Designing a minibinder for a Cellulomonas TfoX domain protein

The target is a TfoX N-terminal domain-containing protein from Cellulomonas.

Target sequence: MSDRSTHAAAEERLDRVAAGFADVPGVTLPSAGPRHFGTATLRVQGRIAAFTPGEHLVVKLPSDRVAELVTAGTGRPFPSGRPPMREWVEIVSDDVDAWHAYVAEALAYVGG

Starting minibinder: SELEREVEELRKAVKSYSPNSKSRILVRIVYKALDYMEGILKELRKGKKNEELREELEDTIEVTQMLIARIKELQ

Backbone model:
């Protein structure tokens, strides 16, 4: 599977997962944004909670939670270009139910 | 403007990295994002305030900053 079709599959998967959160106050679905430029974001209260820059889900979580996932081997740290640092984690699984759980955590944290 | 300076710095940053097999898709997305942001900047320069375009520019800058940080790690 090419890098472009793997990325497209990840974006479709995030779209399906995110649709289940459409009723969360302040949510902006990845497909509802005014434009896309190759990767779309799930937002709550105007802040990014999740996106798929490659084949993996990247979510924003509290730094202690990120560290737990990294230590467990479930996630890898994803860098931020701005503070706060160490609040982004790339989830290694492509399991839809796992993505749903992590997206729920991220929306709760970012929307909080 | 401050946002114009941020976009120029992002362009300089991505140009400083050579793509490899792991970063190639991210580099492609960053160049698409830079072209998209320049289009927004051109519309904003026409003088009318457009809060939706400004917000979209800020969103795209934020994502692009994260992608460039990942590209740097993948060097």
């Amino acid at each position: 599977m090419s890098d472009r079709s793997t990325h497209a599959a990840a974006e479709e998967r995030l779209d399906r997962v995110a649709a289940g959160f459409a009723d969360v106050p302040g949510v902006t679905l990845p497909s509802a944004g005014p434009r896309h430029f190759g990767t779309a974001t799930l937002r709550v209260q105007g802040r990014i909670a999740a996106f798929t820059p490659g084949e993996h889900l990247v979510v924003k979580l509290p730094s202690d939670r990120v560290a737990e996932l990294v230590t467990a081997g479930t996630g890898r740290p994803f860098p931020s270009g701005r503070p706060p640092m160490r609040e982004w984690v790339e989830i290694v699984s492509d399991d839809v139910d796992a993505w749903h759980a992590y997206v729920a955590e991220a929306l709760a944290y970012v929307g909080g | 403007s401050e946002l114009e300076r941020e976009v120029e710095e992002l362009r300089k940053a991505v140009k400083s990295y050579s793509p490899n097999s792991k970063s190639r898709i991210l580099v492609r997305i960053v160049y698409k994002a830079l072209d998209y942001m320049e289009g927004i900047l051109k519309e904003l320069r026409k003088g009318k305030k457009n809060e939706e375009l400004r917000e979209e520019l800020e969103d795209t800058i934020e994502v692009t900053q994260m992608l460039i940080a990942r590209i740097k790690e993948l060097q």

All structures and binding effects described here are computational predictions, with no experimental measurement behind them.

What does I25V/I29T do to the starting design?

Predicted affinity is lower, so the starting design remains the incumbent, the best design so far. In the binder's second helix, Ile29 rests against target Phe37 and Thr39, which the smaller Thr29 only grazes. Val25 reaches target Arg4 and His7, where Ile25 has no lasting partner, but this apparently does not repay the lost packing.

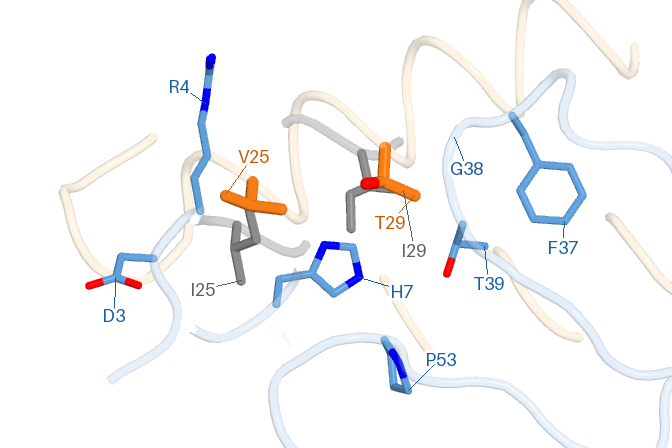
I25V/I29T near target Arg4, His7, Phe37 and Thr39, with old side chains gray, new ones orange and target residues blue. Only one of the repeated predictions is pictured each time, with dashes for its possible hydrogen bonds; the description keeps to bonds found in a majority of the models.

How does I25D/I29L fare at the same positions?

This mutant is expected to be a much weaker binder. Asp25 forms a salt bridge with target Arg4, and Leu29 covers target Phe37, Gly38 and Thr39. Both look favorable and do not explain the drop. The cost may lie in the third helix, where binder Glu62 leaves target Arg82 and binder Arg70 leaves target Pro79.

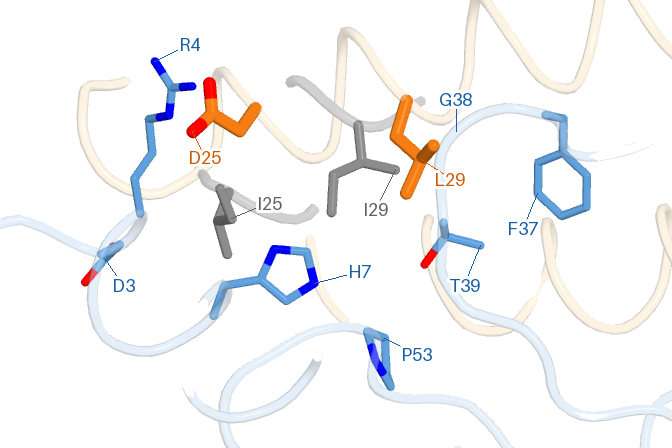
I25D/I29L beside target Arg4, Phe37, Gly38 and Thr39.

What happens with two tryptophans, K32W/E62W?

Predicted affinity is far lower. In the incumbent, Lys32 brushes target Phe37 and Glu62 lies against target Arg82. The mutant cannot be placed reliably on the target, so its contacts are unknown. Bulky rings on both contacting helices may obstruct the fit.

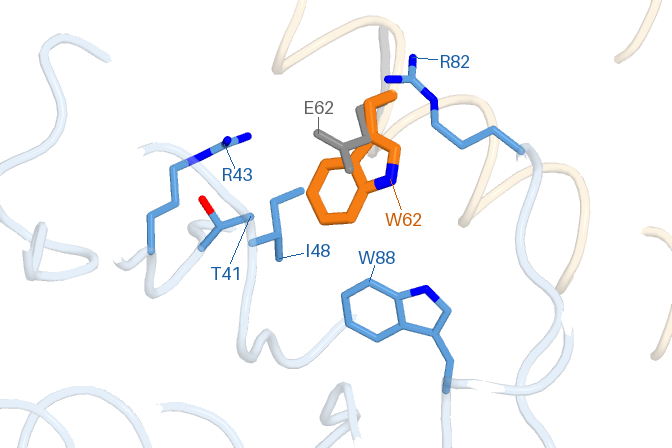
E62W laid onto the incumbent's pose, near target Arg43, Arg82 and Trp88.

What comes of I29M/E62P?

A weaker binder is expected. Met29 keeps target Phe37 but trades Thr39 for Gly38, and Pro62 meets target Met85 instead of Arg82. The binder shifts, pulling its Leu26 off target Pro53 and its Arg70 off target Phe78 and Pro79. Proline cannot donate a backbone hydrogen bond, so it plausibly distorts the third helix.

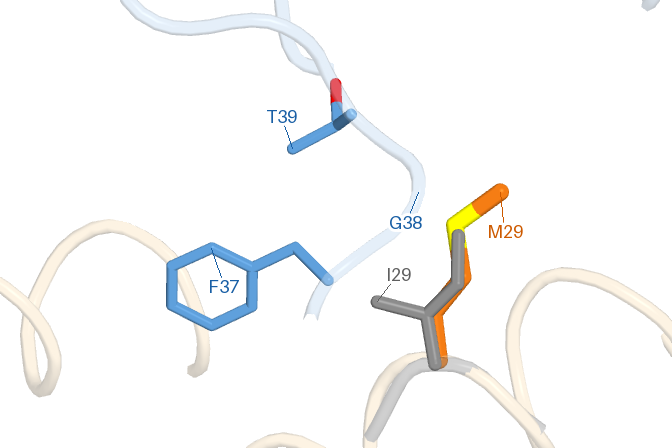
I29M near target Phe37, Gly38 and Thr39, with the old binder laid onto the new pose.

How does A33E/E62Q compare with the incumbent?

Its predicted affinity is much lower. The binder's small Ala33 sits against target Phe37, whereas Glu33 only skims that loop, and binder Ile29 loses the ring too. Gln62 gains a hydrogen bond to target Trp88. A likely difficulty is the longer, charged side chain beside a nonpolar ring, although the two replacements cannot be separated.

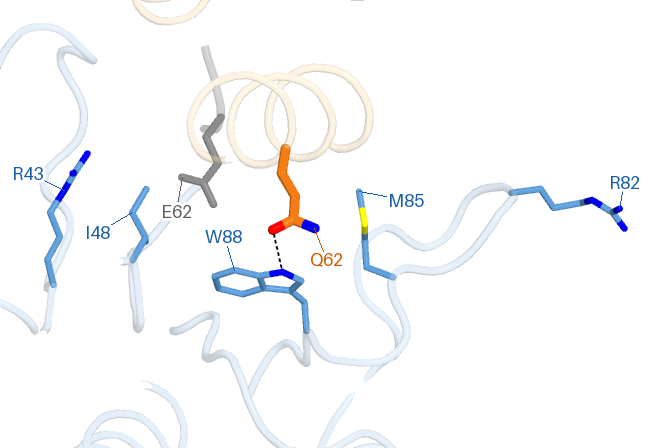
E62Q among target Arg82, Met85 and Trp88.

And if Glu33 comes with a tyrosine, in I29Y/A33E?

The mutant is expected to bind far more weakly. Binder Ile29 and Ala33, a helical turn apart, both touch target Phe37, and with both enlarged no dependable arrangement emerges. Crowding is a reasonable guess, and the recurrence of A33E casts suspicion on it.

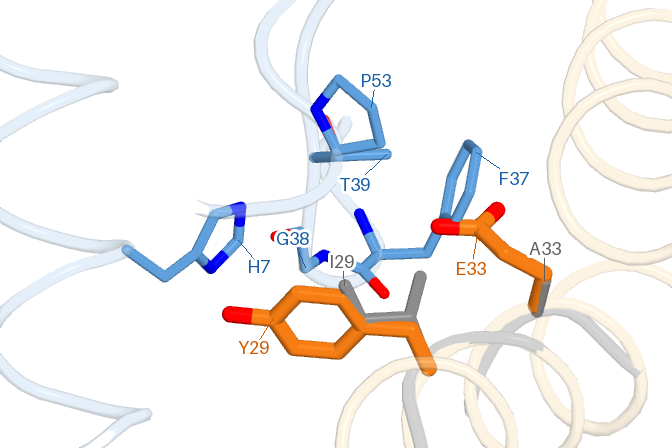
I29Y/A33E laid onto the incumbent's pose, near target Phe37, Thr39 and Pro53.

What is the effect of I29L/Y36F?

Predicted affinity is lower, although both replacements are conservative. Leu29, branched differently from isoleucine, holds target Thr39 but loses Phe37. Phe36, lacking the tyrosine hydroxyl, moves from target Arg35 to His36. Leu29 does reach target Phe37 in the earlier I25D/I29L mutant, so its fit seems to depend on the accompanying replacement.

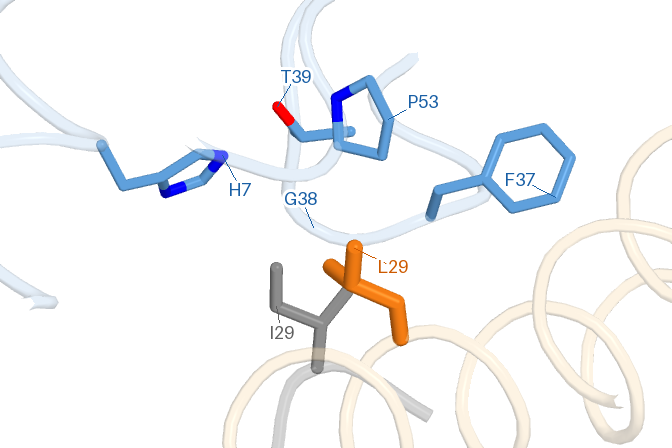
I29L beside target Phe37, Gly38 and Thr39.

Where does Y36R/M66G lead?

It is expected to be a much stronger binder and becomes the incumbent, with both replacements carried forward. In the second helix, Tyr36 leans on target Arg35, while its successor Arg36 lies against target His36 and hydrogen bonds to it. In the third, Met66 contacts target Phe51, Phe78 and Trp88, while Gly66 scarcely reaches target Phe78 and Pro79.

Giving up hydrophobic packing for glycine, which also tends to destabilize helices, is usually costly. Here the removal of bulk may let the helix settle differently: binder Glu6 gains a salt bridge to target Arg82, and binder Glu55 reaches target Arg47. Neither replacement is tested alone, so the credit belongs to the pair.

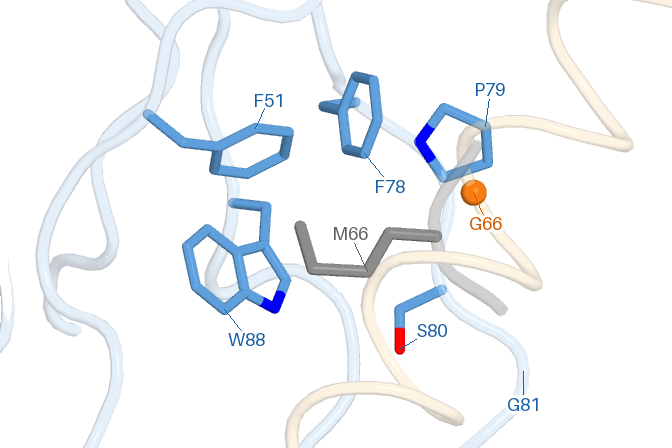
M66G facing target Phe51, Phe78, Pro79 and Trp88.

What does I61M/R70K do to this new incumbent?

Predicted affinity falls sharply. Binder Ile61 rests on target Arg82, but Met61 finds no stable contact. Lys70 preserves the salt bridge to target Glu90 and loses the hydrogen bond that Arg70 gives the backbone of target Pro77. This suggests that arginine's broad guanidinium group offers more here than charge alone.

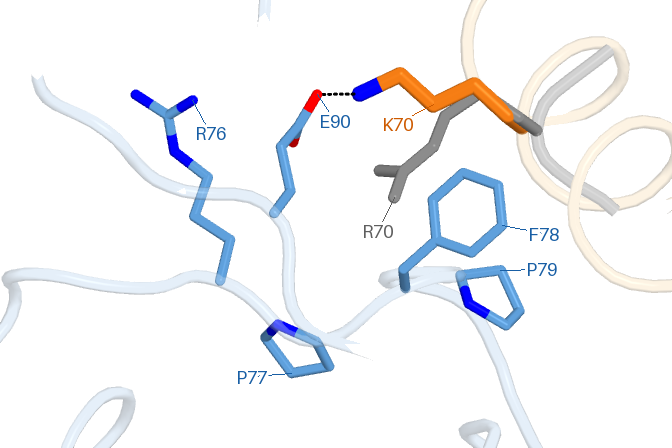
R70K near target Arg76, Pro77 and Glu90.

How does the more polar I29Q/T60D behave?

A much weaker binder is predicted. Gln29 retains target Phe37 and Thr39 but loses Pro53. In the third helix, Thr60 touches target Phe37, whereas Asp60 forms a salt bridge with target Arg43 instead. Stripping water from a carboxylate near an aromatic ring may cost more than the bridge returns.

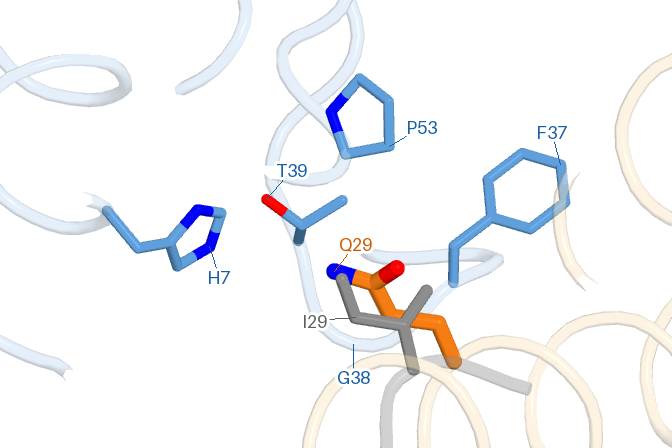
I29Q beside target Phe37, Thr39 and Pro53.

What follows from K32E/R36Y, which reverses one charge and restores the original tyrosine?

Predicted affinity is far lower. Like Lys32, Glu32 touches target Gly38, and it adds a hydrogen bond to that backbone and contact with target Phe37. Tyr36 stays against target His36 but lacks the hydrogen bond made by Arg36. That fits a useful role for the arginine, though the charge reversal could also be responsible.

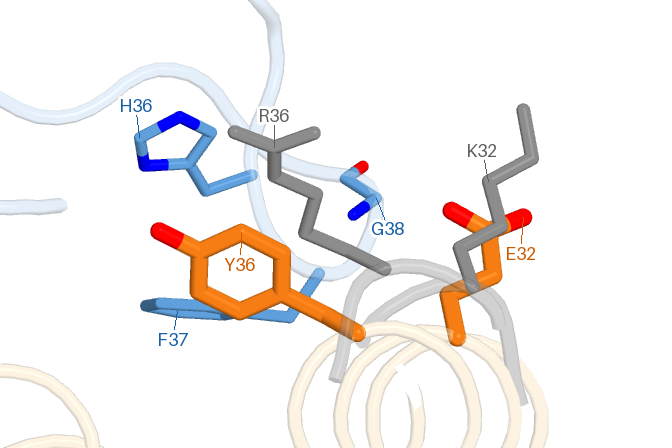
K32E/R36Y along target His36, Phe37 and Gly38.

What about E6W/G66A?

This mutant is expected to be a much weaker binder. Trp6, in the first helix, gives up the salt bridge from Glu6 to target Arg82 and finds no steady substitute. Ala66 meets target Phe78 and Pro79 more fully than glycine does, yet binder Asp59 loses its hold on target Ile48. Even a methyl group might displace the helix, but the missing bridge is an equally plausible cause.

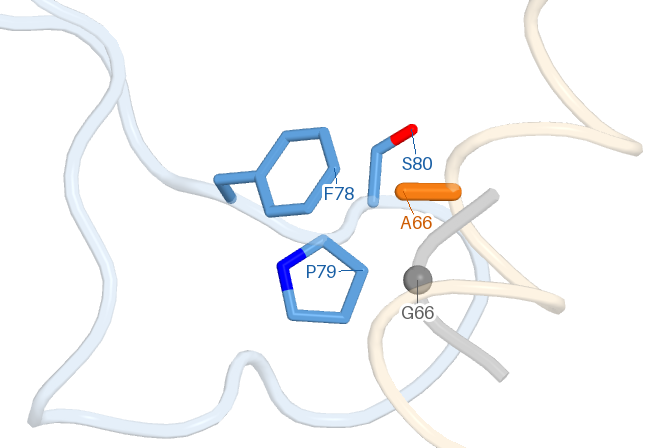
G66A next to target Phe78, Pro79 and Ser80.

How does the third helix respond to E56Q/Q65K?

The predicted affinity is lower. Binder position 56 makes only glancing contact either way. Gln65, however, lies along target Gly81 and Arg82, while Lys65 merely brushes target Met85. Binder Glu6 and Glu62 also lose target Arg82, so the added positive charge may be pushing that arginine away.

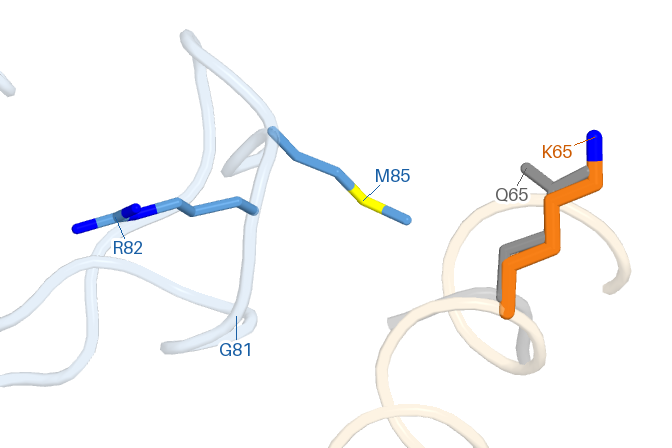
Q65K near target Gly81, Arg82 and Met85.

What happens when Gln29 returns in I29Q/D59S?

Predicted affinity is higher, and this mutant becomes the incumbent, keeping both replacements. Gln29 gives up isoleucine's contact with target Phe37 but lies against Gly38, Thr39 and Pro53, hydrogen bonding to the Pro53 backbone. Ser59 keeps the hydrogen bond that Asp59 makes to the backbone of target Ile48, while the salt bridge to target Arg47 passes to binder Glu55.

Since I29Q also appears in the poorly performing I29Q/T60D, its companion evidently matters. The small serine may allow a seating in which the glutamine's amide finds a backbone partner.

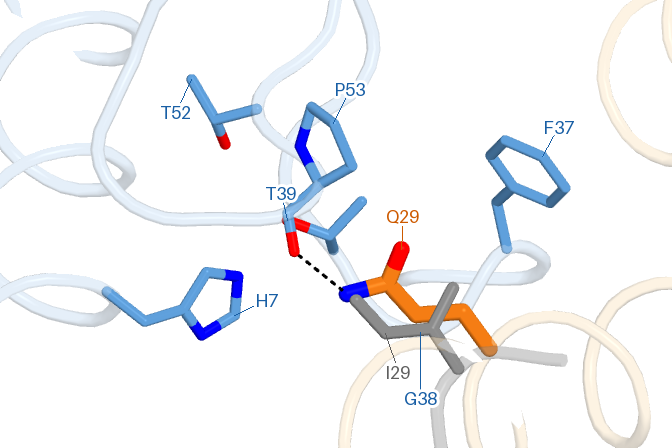
I29Q with target Gly38, Thr39 and Pro53.

What do two phenylalanines, E6F/E62F, bring?

Binding is expected to be far weaker. In the incumbent, Glu6 pairs with target Arg82, while Glu62 forms a salt bridge with target Lys60 and a hydrogen bond with target Trp88. Phe6 still touches target Arg82, and Phe62 nestles among target Phe51, Phe78, Pro79, Met85 and Trp88, but the binder sits differently. Hydrophobic contact seems a poor substitute for polar links that may set its orientation.

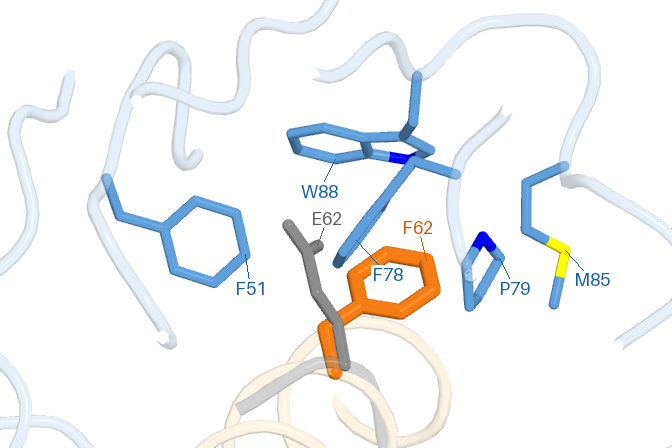
E62F among target Phe51, Phe78, Met85 and Trp88, with the old binder laid onto the new pose.

How does I25K/E58L turn out?

Predicted affinity is much lower. Ile25 simply touches target His7, while Lys25 adds hydrogen bonds to it and to the backbone of target Pro53. Against that, Leu58 loses the bond from the Glu58 backbone to target Arg82, binder Leu26 leaves target Pro53, and binder Arg36 loses its hydrogen bond to target His36. The local gains appear to come at the expense of established contacts.

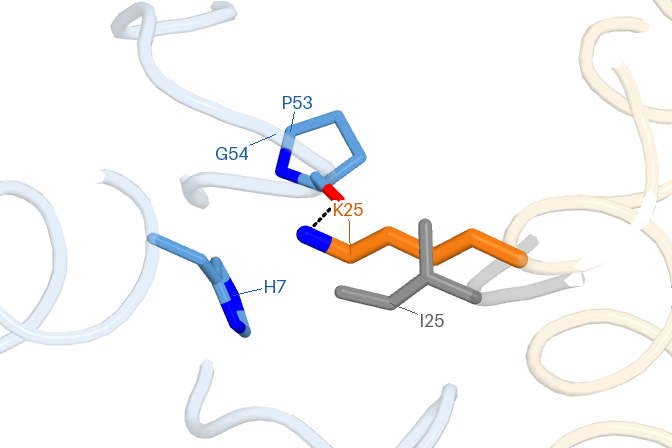
I25K beside target His7, Pro53 and Gly54.

What results from removing two charges with K32S/E58Q?

The mutant is expected to be a much weaker binder. Lys32 touches target Gly38, and Ser32 adds packing and a backbone hydrogen bond at target Phe37. However, binder Gln58 and Glu6 both lose their links to target Arg82, and binder Gln29 loses its bond to target Pro53. Both mutants lacking Glu58 fare badly, so its charge may help keep that arginine close, even though the modelled bond uses the glutamate's backbone.

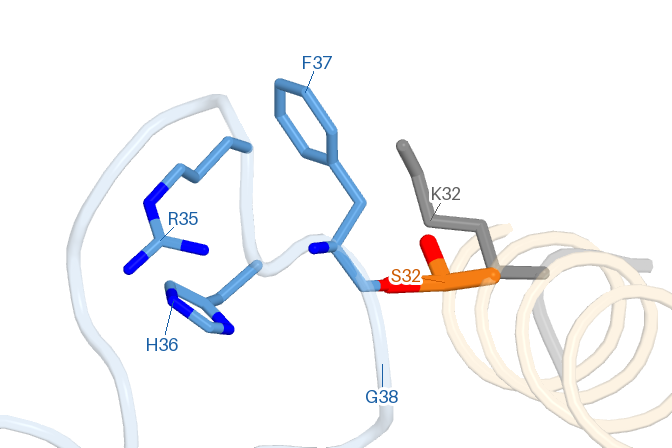
K32S along target Arg35, His36, Phe37 and Gly38.

Which design is best overall?

It is the one carrying I29Q/Y36R/D59S/M66G. Its predicted affinity is far higher than that of the starting design, and its interface is modelled with confidence.

Final sequence: SELEREVEELRKAVKSYSPNSKSRILVRQVYKALDRMEGILKELRKGKKNEELREELESTIEVTQGLIARIKELQ

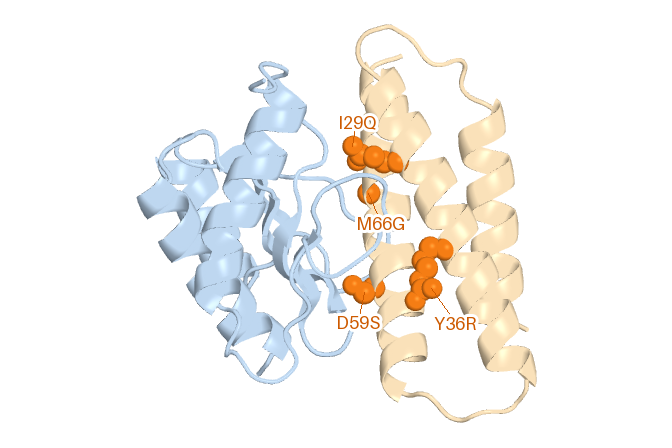
The whole final complex, with the target pale blue, the binder pale orange and the I29Q/Y36R/D59S/M66G side chains as orange spheres.

What does this target want from a binder?

The predictions favor a compact, mostly nonpolar center. Binder Ala33, Thr60, Val63 and Leu67 gather around target Phe37, with Val63 also reaching target Ile48, Phe51 and Trp88. Around that center they favor hydrogen bonding residues: binder Gln29 to the backbone of target Pro53, Ser59 to the backbone of target Ile48, Arg36 to target His36, and Arg70 to the backbone of target Pro77, with a salt bridge to target Glu90. Both gains pair a new hydrogen bond from the second helix with a smaller residue in the third, Arg36 with Gly66 and Gln29 with Ser59.

Acidic side chains are favored opposite the target's basic ones, with binder Glu6, Glu55 and Glu62 meeting target Arg82, Arg47 and Lys60 respectively. Binder Glu58, Ile61 and Gln65 further support target Arg82.

Because every mutant carries two replacements, the warnings are inferences. The predictions argue against acids at binder positions 33 and 60, aromatic rings at 6 and 62, proline within the third helix, lysine at 65 and removal of the charge at 58. They also argue against trusting a new contact by itself, since mutants that gain one often lose others across the interface.